The target is a cyanobacterial protein containing a putative restriction endonuclease domain.

Target sequence: MELTAEGDLIIMPPTGGESGIRNSDLNADLVIWNRQTRLGYVFDSSTIFKLPNGAKRSPDVSWVIRERWEALSAEDRRRFPPLCPDFVIELRSETDSLPPLQRKMEEYLANGLRLGWLLDPQTPLAEIYRPDREVETLNFSTQQISPSLSGELVLPEFILDLTSIFHFE

Starting antibody Fv, with VH and VL each numbered sequentially: VH: EVQLLESGGGLVQPGGSLRLSCAASGFTISDDIMAWVRQAPGKGLEWVSLLFVWVGETYYADSVKGRFTISRDNSKNTLFLQMNRLRVEDTAVYFCVRSRRYGPLFGDLWGRGTLVTVSS VL: DIQMTQSPSTLSASVGDRVTMTCRASQTITPLLAWYQQKPGKAPKLLIYQADTLQSGIPSRFSGSGSGTEFTLTISSLQPDDVATYYCQQIYSGRTFGLGTKVEIK

The predicted pose of the binder on its target:
Amino acid sequence: MELTAEGDLIIMPPTGGESGIRNSDLNADLVIWNRQTRLGYVFDSSTIFKLPNGAKRSPDVSWVIRERWEALSAEDRRRFPPLCPDFVIELRSETDSLPPLQRKMEEYLANGLRLGWLLDPQTPLAEIYRPDREVETLNFSTQQISPSLSGELVLPEFILDLTSIFHFE
Amino acid sequence: EVQLLESGGGLVQPGGSLRLSCAASGFTISDDIMAWVRQAPGKGLEWVSLLFVWVGETYYADSVKGRFTISRDNSKNTLFLQMNRLRVEDTAVYFCVRSRRYGPLFGDLWGRGTLVTVSS
Amino acid sequence: DIQMTQSPSTLSASVGDRVTMTCRASQTITPLLAWYQQKPGKAPKLLIYQADTLQSGIPSRFSGSGSGTEFTLTISSLQPDDVATYYCQQIYSGRTFGLGTKVEIK
Repeated sequence: MELTAEGDLIIMPPTGGESGIRNSDLNADLVIWNRQTRLGYVFDSSTIFKLPNGAKRSPDVSWVIRERWEALSAEDRRRFPPLCPDFVIELRSETDSLPPLQRKMEEYLANGLRLGWLLDPQTPLAEIYRPDREVETLNFSTQQISPSLSGELVLPEFILDLTSIFHFE
Repeated sequence: EVQLLESGGGLVQPGGSLRLSCAASGFTISDDIMAWVRQAPGKGLEWVSLLFVWVGETYYADSVKGRFTISRDNSKNTLFLQMNRLRVEDTAVYFCVRSRRYGPLFGDLWGRGTLVTVSS
Repeated sequence: DIQMTQSPSTLSASVGDRVTMTCRASQTITPLLAWYQQKPGKAPKLLIYQADTLQSGIPSRFSGSGSGTEFTLTISSLQPDDVATYYCQQIYSGRTFGLGTKVEIK
């Protein structure tokens, strides 16, 4: 369940099994990297963030840099953290349409997101969201490129293999 | 025992080419960041190239972009560095270096190095 | 490019001395810094990673500290086996090394 900046409630359908596997794999890759670098904190889809614009959002995967998380009071850490994550992944499930997810990603950018990935296994494509830049789209059905995404300077030395995320037997 | 062993160094004229090899033993190159790092005689360390093995992504230092190519052959557990249009300033000992994807992300295993000399 | 400045370039000390050397980055890199030891004619060896974590098999007399742009390698009691050149490396953007600190016994 999420809340828009205007106060509208959004009730989300249950996640399907394949999306559950993909979400778990995404979280595991980021958690492993984060345990080695100790640069921040990783959150799963059950965490609700209170964005500066008043919206309450639950990204599929999120990450907050250590200094920002540790600056929060103990109460804020236990409730809805009052910040926008530094990094977000949104995974399109079979029941999701693309435009609402794209609007969510733009909302994160407007609220302080430093890097975001929208992953669409159906098309298949990935969209990369960066402040002050146009969205970069990687369409893996029409491009002959290695399917990977770099964490850039936000997640140094983190490179995600999309092959394992986009392919199910 | 876990080892990296470089080969293919030697004397070459400016403008020439060499191909360095790095054979891994005691482990399989898979979830690793493989690198080439060089050291000119009497000088410090300079990273040259990276390969993020699990995704095939490559990166190069500005001084070698367009001239050097890092690659691998997983069937032979071997990393390569193709060096083209060599210059005198490329003269160095070249080290093969491993960093673990699920470890410190720094070079925890180094080969002994192979000497490349570029001179007339 | 992130520039790494090491100081001093050469350090002479007696066996048993506490030895300290520094590495300064041109921008914040915390905690993505490592220290390497290179003995003459040998490949470098990883000592410290993530600024302060001791690599397996490295003697406890080695320690690292620092954050932001300034980092320190300390040898609590210098041994003859510690004669080497010490390099820092950052991996926040690229993989830049410092120019090294050469440690000698007086």

Every structure and effect described here is predicted, and none comes from measurement.

## Trial 1

VH Arg101, in CDR-H3, forms a salt bridge with the target's helical Asp29. Is predicted binding tighter or looser after R101I?

Result: Much looser. No reliable complex emerges, probably because isoleucine cannot pair with the acid.

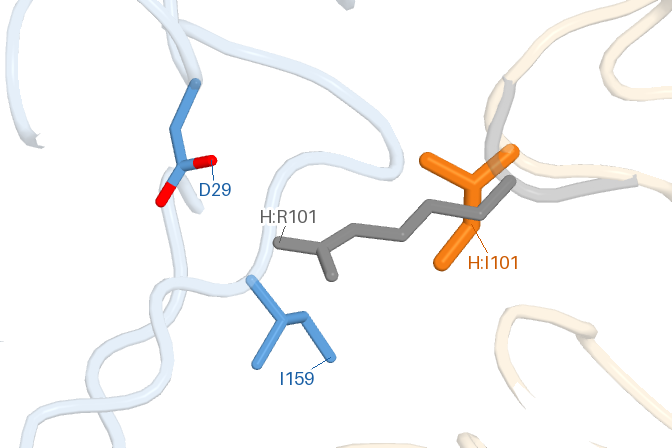
VH R101I, overlaid on the earlier pose near Asp29 and Ile159, with the old side chain gray, the new orange and target residues blue. The close-ups each come from a single predicted structure, whose polar contacts are dashed; the discussion ignores those that don't recur across predictions.

## Trial 2

In CDR-L3, VL Ile91 rests against target Glu157, and VL Ser93 grazes Leu153. True or false: I91L/S93G would outperform the starting design in predicted binding.

Result: False, they roughly tie. Both contacts persist, suggesting that these modest changes fit.

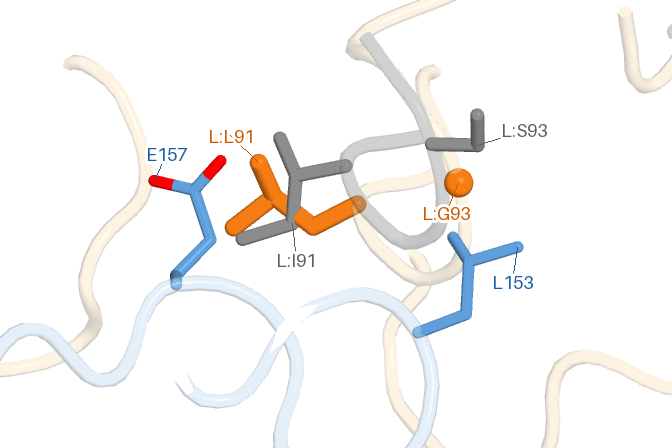
VL I91L/S93G beside target Leu153 and Glu157.

## Trial 3

VH Trp54 hydrogen-bonds to the backbone of target Ile159, while VL Pro31 sits against Leu39. Should VH W54Y/VL P31Q be considered a predicted gain-of-binding variant?

Result: No, it loses heavily, and its placement is uncertain. Losing either the indole's hydrogen bond or proline's rigidity could be responsible.

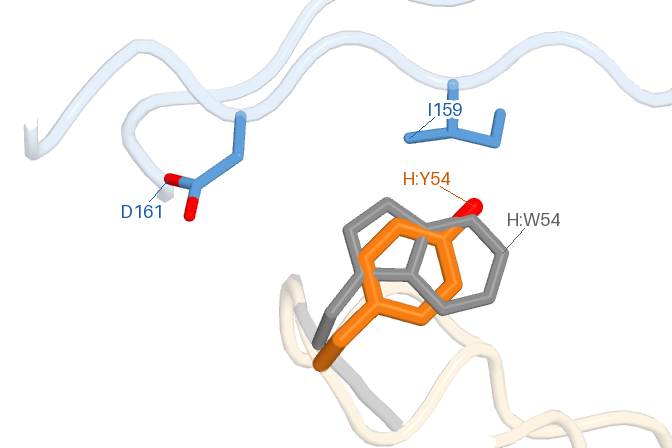
VH W54Y near target Ile159 and Asp161.

## Trial 4

VH Glu57 hydrogen-bonds to target Ser148, and VH Tyr102 lies against Ile32. Is predicted binding preserved, improved or reduced following E57D/Y102I?

Result: Sharply reduced, with no dependable pose. Aspartate may fall short of the serine, or isoleucine may cover Ile32 poorly.

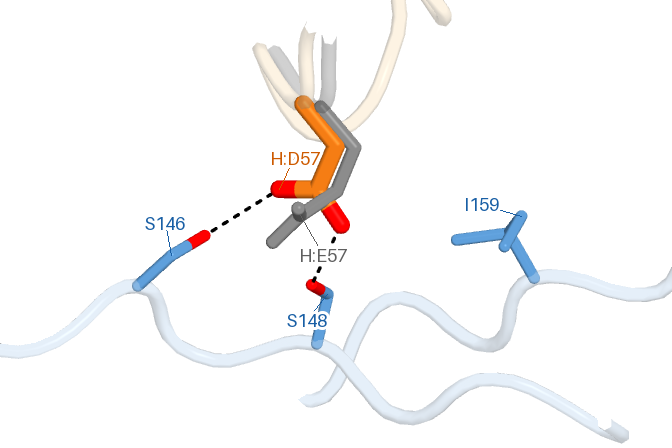
VH E57D near target Ser146, Ser148 and Ile159.

## Trial 5

VL Thr30, in CDR-L1, only brushes target Leu39. If you tried T30Y, what would you anticipate for predicted binding?

Result: An improvement. Tyr30 packs against both Leu39 and Ile65, its larger ring apparently covering a hydrophobic patch that threonine hardly reaches. This becomes the best design so far.

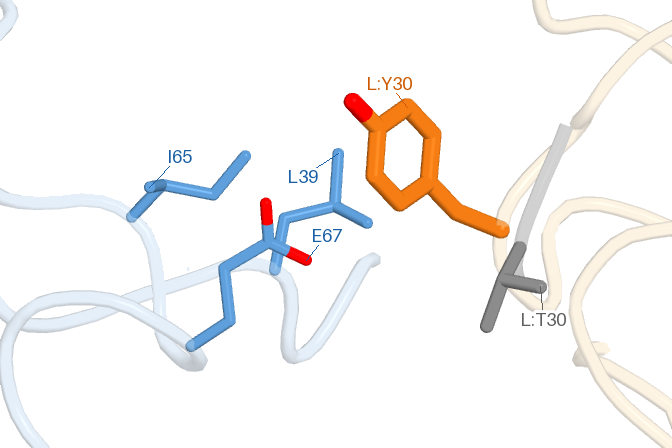
VL T30Y beside target Leu39, Ile65 and Glu67.

## Trial 6

VH Tyr59, in CDR-H2, leans on Ile159 in a target strand. Is predicted binding tighter or looser after Y59D?

Result: Far looser than the best design so far, and no convincing complex forms. In this setting, the ring's packing may be missed, or a new acid near VH Glu57 may be unwelcome.

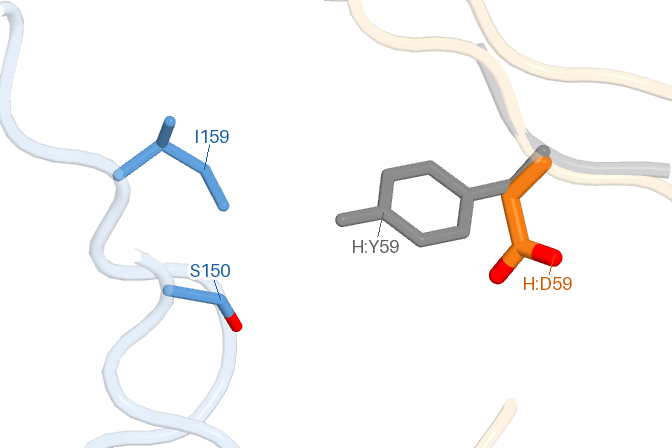
VH Y59D near target Ser150 and Ile159.

## Trial 7

VH Phe52 contacts target Glu157 and Ile159. VH Glu57 now hydrogen-bonds to Ser146 and Ser148 and touches Ile159, while VL Pro31 meets Leu39. True or false: VH F52L/E57D with VL P31Y would outperform the best design so far in predicted binding.

Result: False, it falls far behind, without a reliable pose. Shortening both CDR-H2 side chains may weaken their hold, though the proline mutation could also contribute.

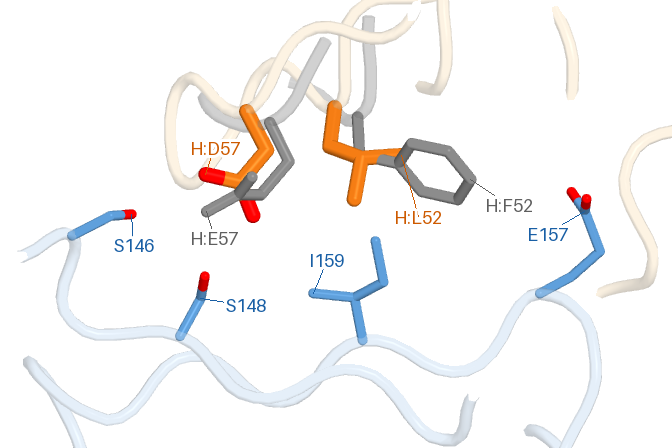
VH F52L/E57D, overlaid on the earlier pose near target Ser146, Ser148, Glu157 and Ile159.

## Trial 8

VH Tyr59 contacts target Ile159, and VH Gly103 skims Gln36. VL Tyr92 packs against Leu153 and Pro156 and hydrogen-bonds to the Leu153 backbone. Should VH Y59D/G103A with VL Y92H be considered a predicted gain-of-binding variant?

Result: No, it loses badly, and its pose is unresolved. Y59D alone does likewise in this background, so little can be inferred about the other mutations.

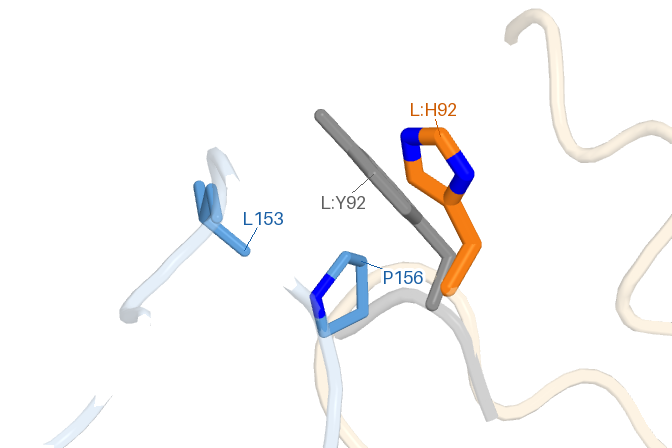
VL Y92H, overlaid on the earlier pose near target Leu153 and Pro156.

## Trial 9

VL Thr53, in CDR-L2, hydrogen-bonds to Arg38 in a target loop. Is predicted binding preserved, improved or reduced following T53I?

Result: Reduced. Isoleucine still packs against Arg38 but has no hydroxyl, and nonpolar contact seems a poor substitute for the hydrogen bond.

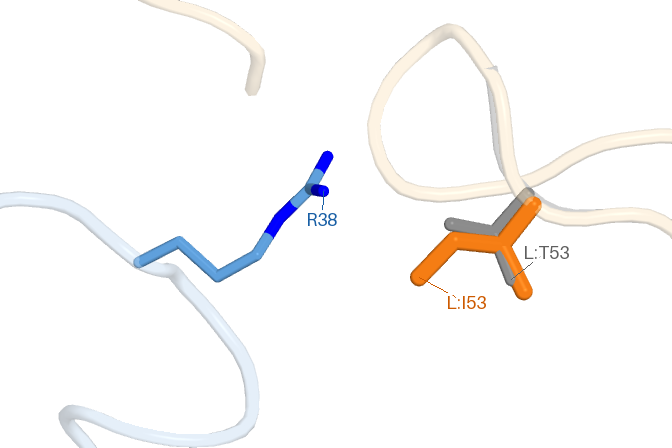
VL T53I beside target Arg38.

## Trial 10

VL Asp52 forms a salt bridge with target Arg38, VL Ile91 touches Glu157, and VL Tyr92 holds Leu153 and Pro156. If you tried D52Y/I91R/Y92W, what would you anticipate for predicted binding?

Result: A steep decline, with no trustworthy pose. Removing the charge pair while enlarging neighboring CDR-L3 residues may be too disruptive, but their effects cannot be separated.

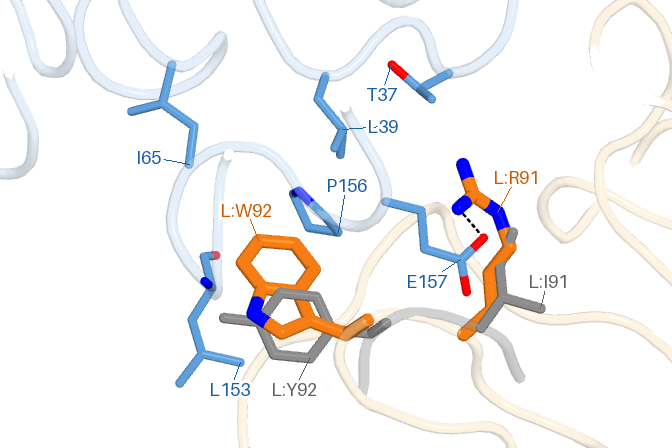
VL I91R/Y92W near target Thr37, Leu39, Ile65, Leu153, Pro156 and Glu157.

## Trial 11

In CDR-H3, VH Arg101 pairs with target Asp29, and VH Gly103 lightly touches Gln36. Is predicted binding tighter or looser after R101A/G103M?

Result: Much looser, and the binder has no clear placement. As with R101I, the positive charge disappears, and methionine may also crowd the target helix.

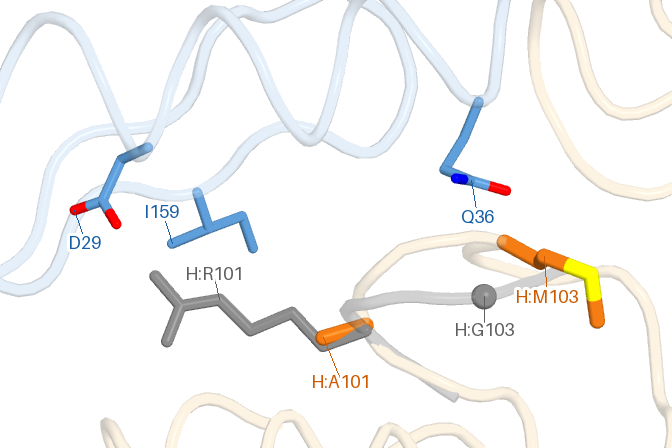
VH R101A/G103M, overlaid on the earlier pose near target Asp29, Gln36 and Ile159.

## Trial 12

VH Val55 nestles against target Ser148, Ile159 and Asp161, while VL Ile91 contacts Glu157. True or false: VH V55I/VL I91Y would outperform the best design so far in predicted binding.

Result: False, it does far worse and yields no credible complex. Both mutations add bulk, so either site may be short of room.

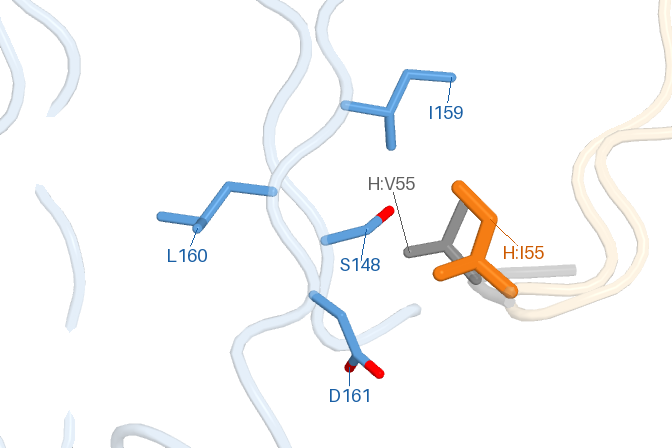
VH V55I near target Ser148, Ile159, Leu160 and Asp161.

## Trial 13

VH Phe52 and Val55 both pack against target Ile159, while VH Leu105 brushes Trp33, Gln36, Thr37 and Glu157. Should F52V/V55T/L105A be considered a predicted gain-of-binding variant?

Result: No, it loses substantially, leaving the pose in doubt. Each mutation removes nonpolar surface, which plausibly weakens the packing.

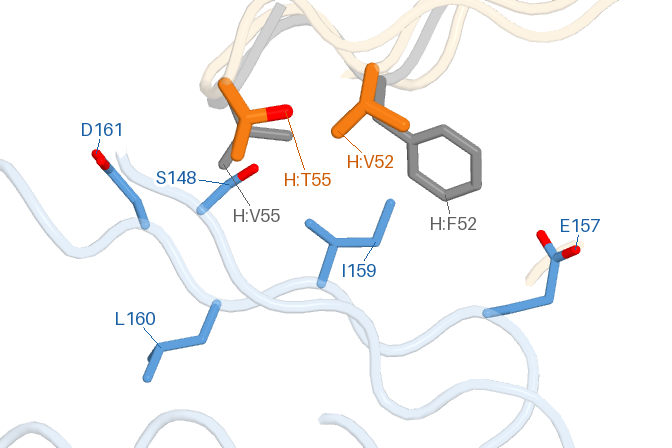
VH F52V/V55T, overlaid on the earlier pose near target Ser148, Glu157, Ile159, Leu160 and Asp161.

## Trial 14

VH Phe52 lies against target Glu157 and Ile159, and VL Ser93 grazes Leu153. Is predicted binding preserved, improved or reduced following VH F52Y/VL S93A?

Result: Improved. Tyr52 keeps the ring's packing and adds a hydrogen bond to Glu157. Ala93 still just grazes Leu153, and VH Glu57 stops packing against Ile159. The new hydroxyl is the likeliest explanation, though it is not tested alone. Both mutations join VL T30Y in the best design so far.

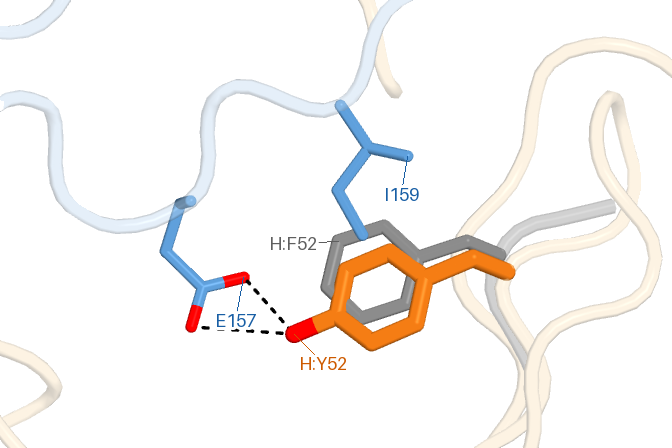
VH F52Y beside target Glu157 and Ile159.

## Trial 15

VH Trp54 and VL Tyr92 hydrogen-bond to the target backbone at Ile159 and Leu153, respectively, and VL Ile91 touches Glu157. If you tried VH W54Y with VL I91R/Y92F, what would you anticipate for predicted binding?

Result: A large decline. Arg91 gains a salt bridge with Glu157 and a hydrogen bond to the Pro156 backbone, and CDR-H3 picks up contacts with Gln36. However, Tyr54 merely skims Ile159 and Asp161, and Phe92 keeps only its packing on Pro156. Losing the original backbone hydrogen bonds may outweigh the gains.

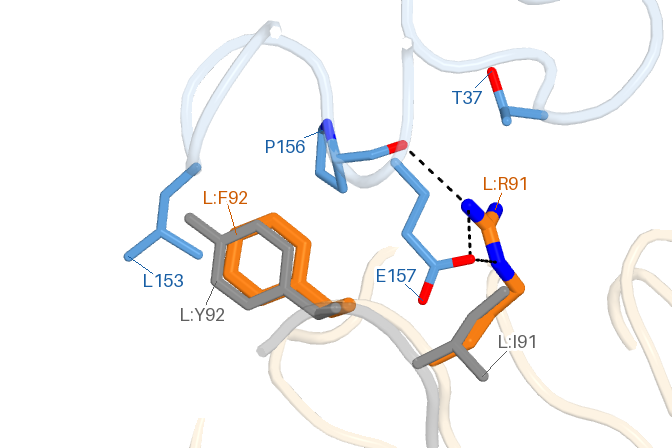
VL I91R/Y92F near target Thr37, Leu153, Pro156 and Glu157.

## Trial 16

VH Glu57 hydrogen-bonds to target Ser148, VH Tyr59 now only brushes Ile159, and VH Gly107 makes no lasting target contact. Is predicted binding tighter or looser after E57R/Y59D/G107S?

Result: Tighter, and all three mutations are kept. Arg57 hydrogen-bonds to both the side chain and backbone of Ser148 and packs against Ile159. Neither Asp59 nor Ser107 steadily touches the target. Arginine's reach may explain the gain, though no variant isolates it. Y59D, damaging earlier, may be tolerated because the ring is already contributing little and position 57 is no longer acidic.

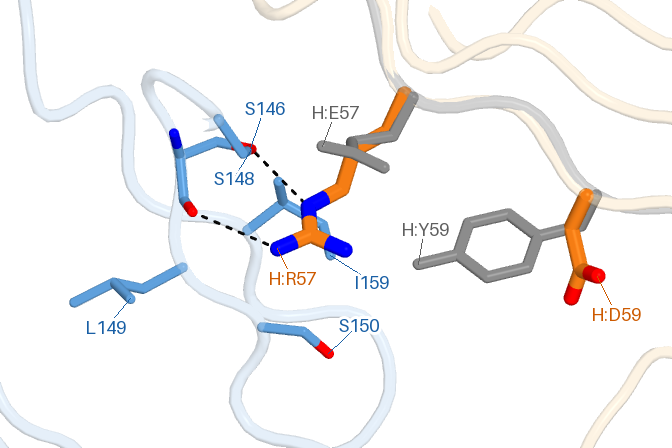
VH E57R/Y59D near target Ser146, Ser148, Leu149, Ser150 and Ile159.

## What the target wants

The best design overall carries VH F52Y/E57R/Y59D/G107S and VL T30Y/S93A. Its interface is confidently modelled, and its predicted binding is far better than the starting design's.

Final sequence: VH: EVQLLESGGGLVQPGGSLRLSCAASGFTISDDIMAWVRQAPGKGLEWVSLLYVWVGRTDYADSVKGRFTISRDNSKNTLFLQMNRLRVEDTAVYFCVRSRRYGPLFSDLWGRGTLVTVSS VL: DIQMTQSPSTLSASVGDRVTMTCRASQTIYPLLAWYQQKPGKAPKLLIYQADTLQSGIPSRFSGSGSGTEFTLTISSLQPDDVATYYCQQIYAGRTFGLGTKVEIK

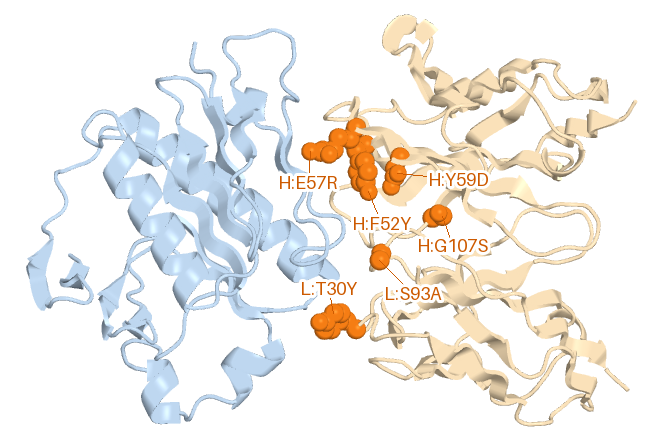
The final complex, with the target pale blue, the binder pale orange and the mutated side chains as orange spheres.

Around target Ser148, Glu157 and Ile159, the predictions favor side chains that both pack and hydrogen-bond: VH Tyr52, Trp54 and Arg57, with compact Val55 alongside. VH Tyr102 covers Ile32. VH Arg101 also appears worth keeping, since both variants replacing it fare poorly, although its Asp29 salt bridge is not among the final contacts.

In VL, they favor aromatic Tyr30 over target Leu39 and Ile65, supported by Pro31, with Leu32 against Thr37 and Pro156. Tyr92 supplies a ring and hydroxyl for the Leu153 loop, and polar Gln50 meets the backbone of Gln36 and Thr37. Charges are complementary: Asp52 faces Arg38, and Arg95 faces Glu157.

The predictions discourage trading polar partners for nonpolar ones, as at VL 53 and VH 101. They also caution against shortening VH 52 or 57, replacing VH Trp54 or VL Tyr92, and enlarging VL 91, although that evidence comes only from combined mutations. An acid at VH 59 is disfavored alone and tolerated only in the final combination, which includes Arg57.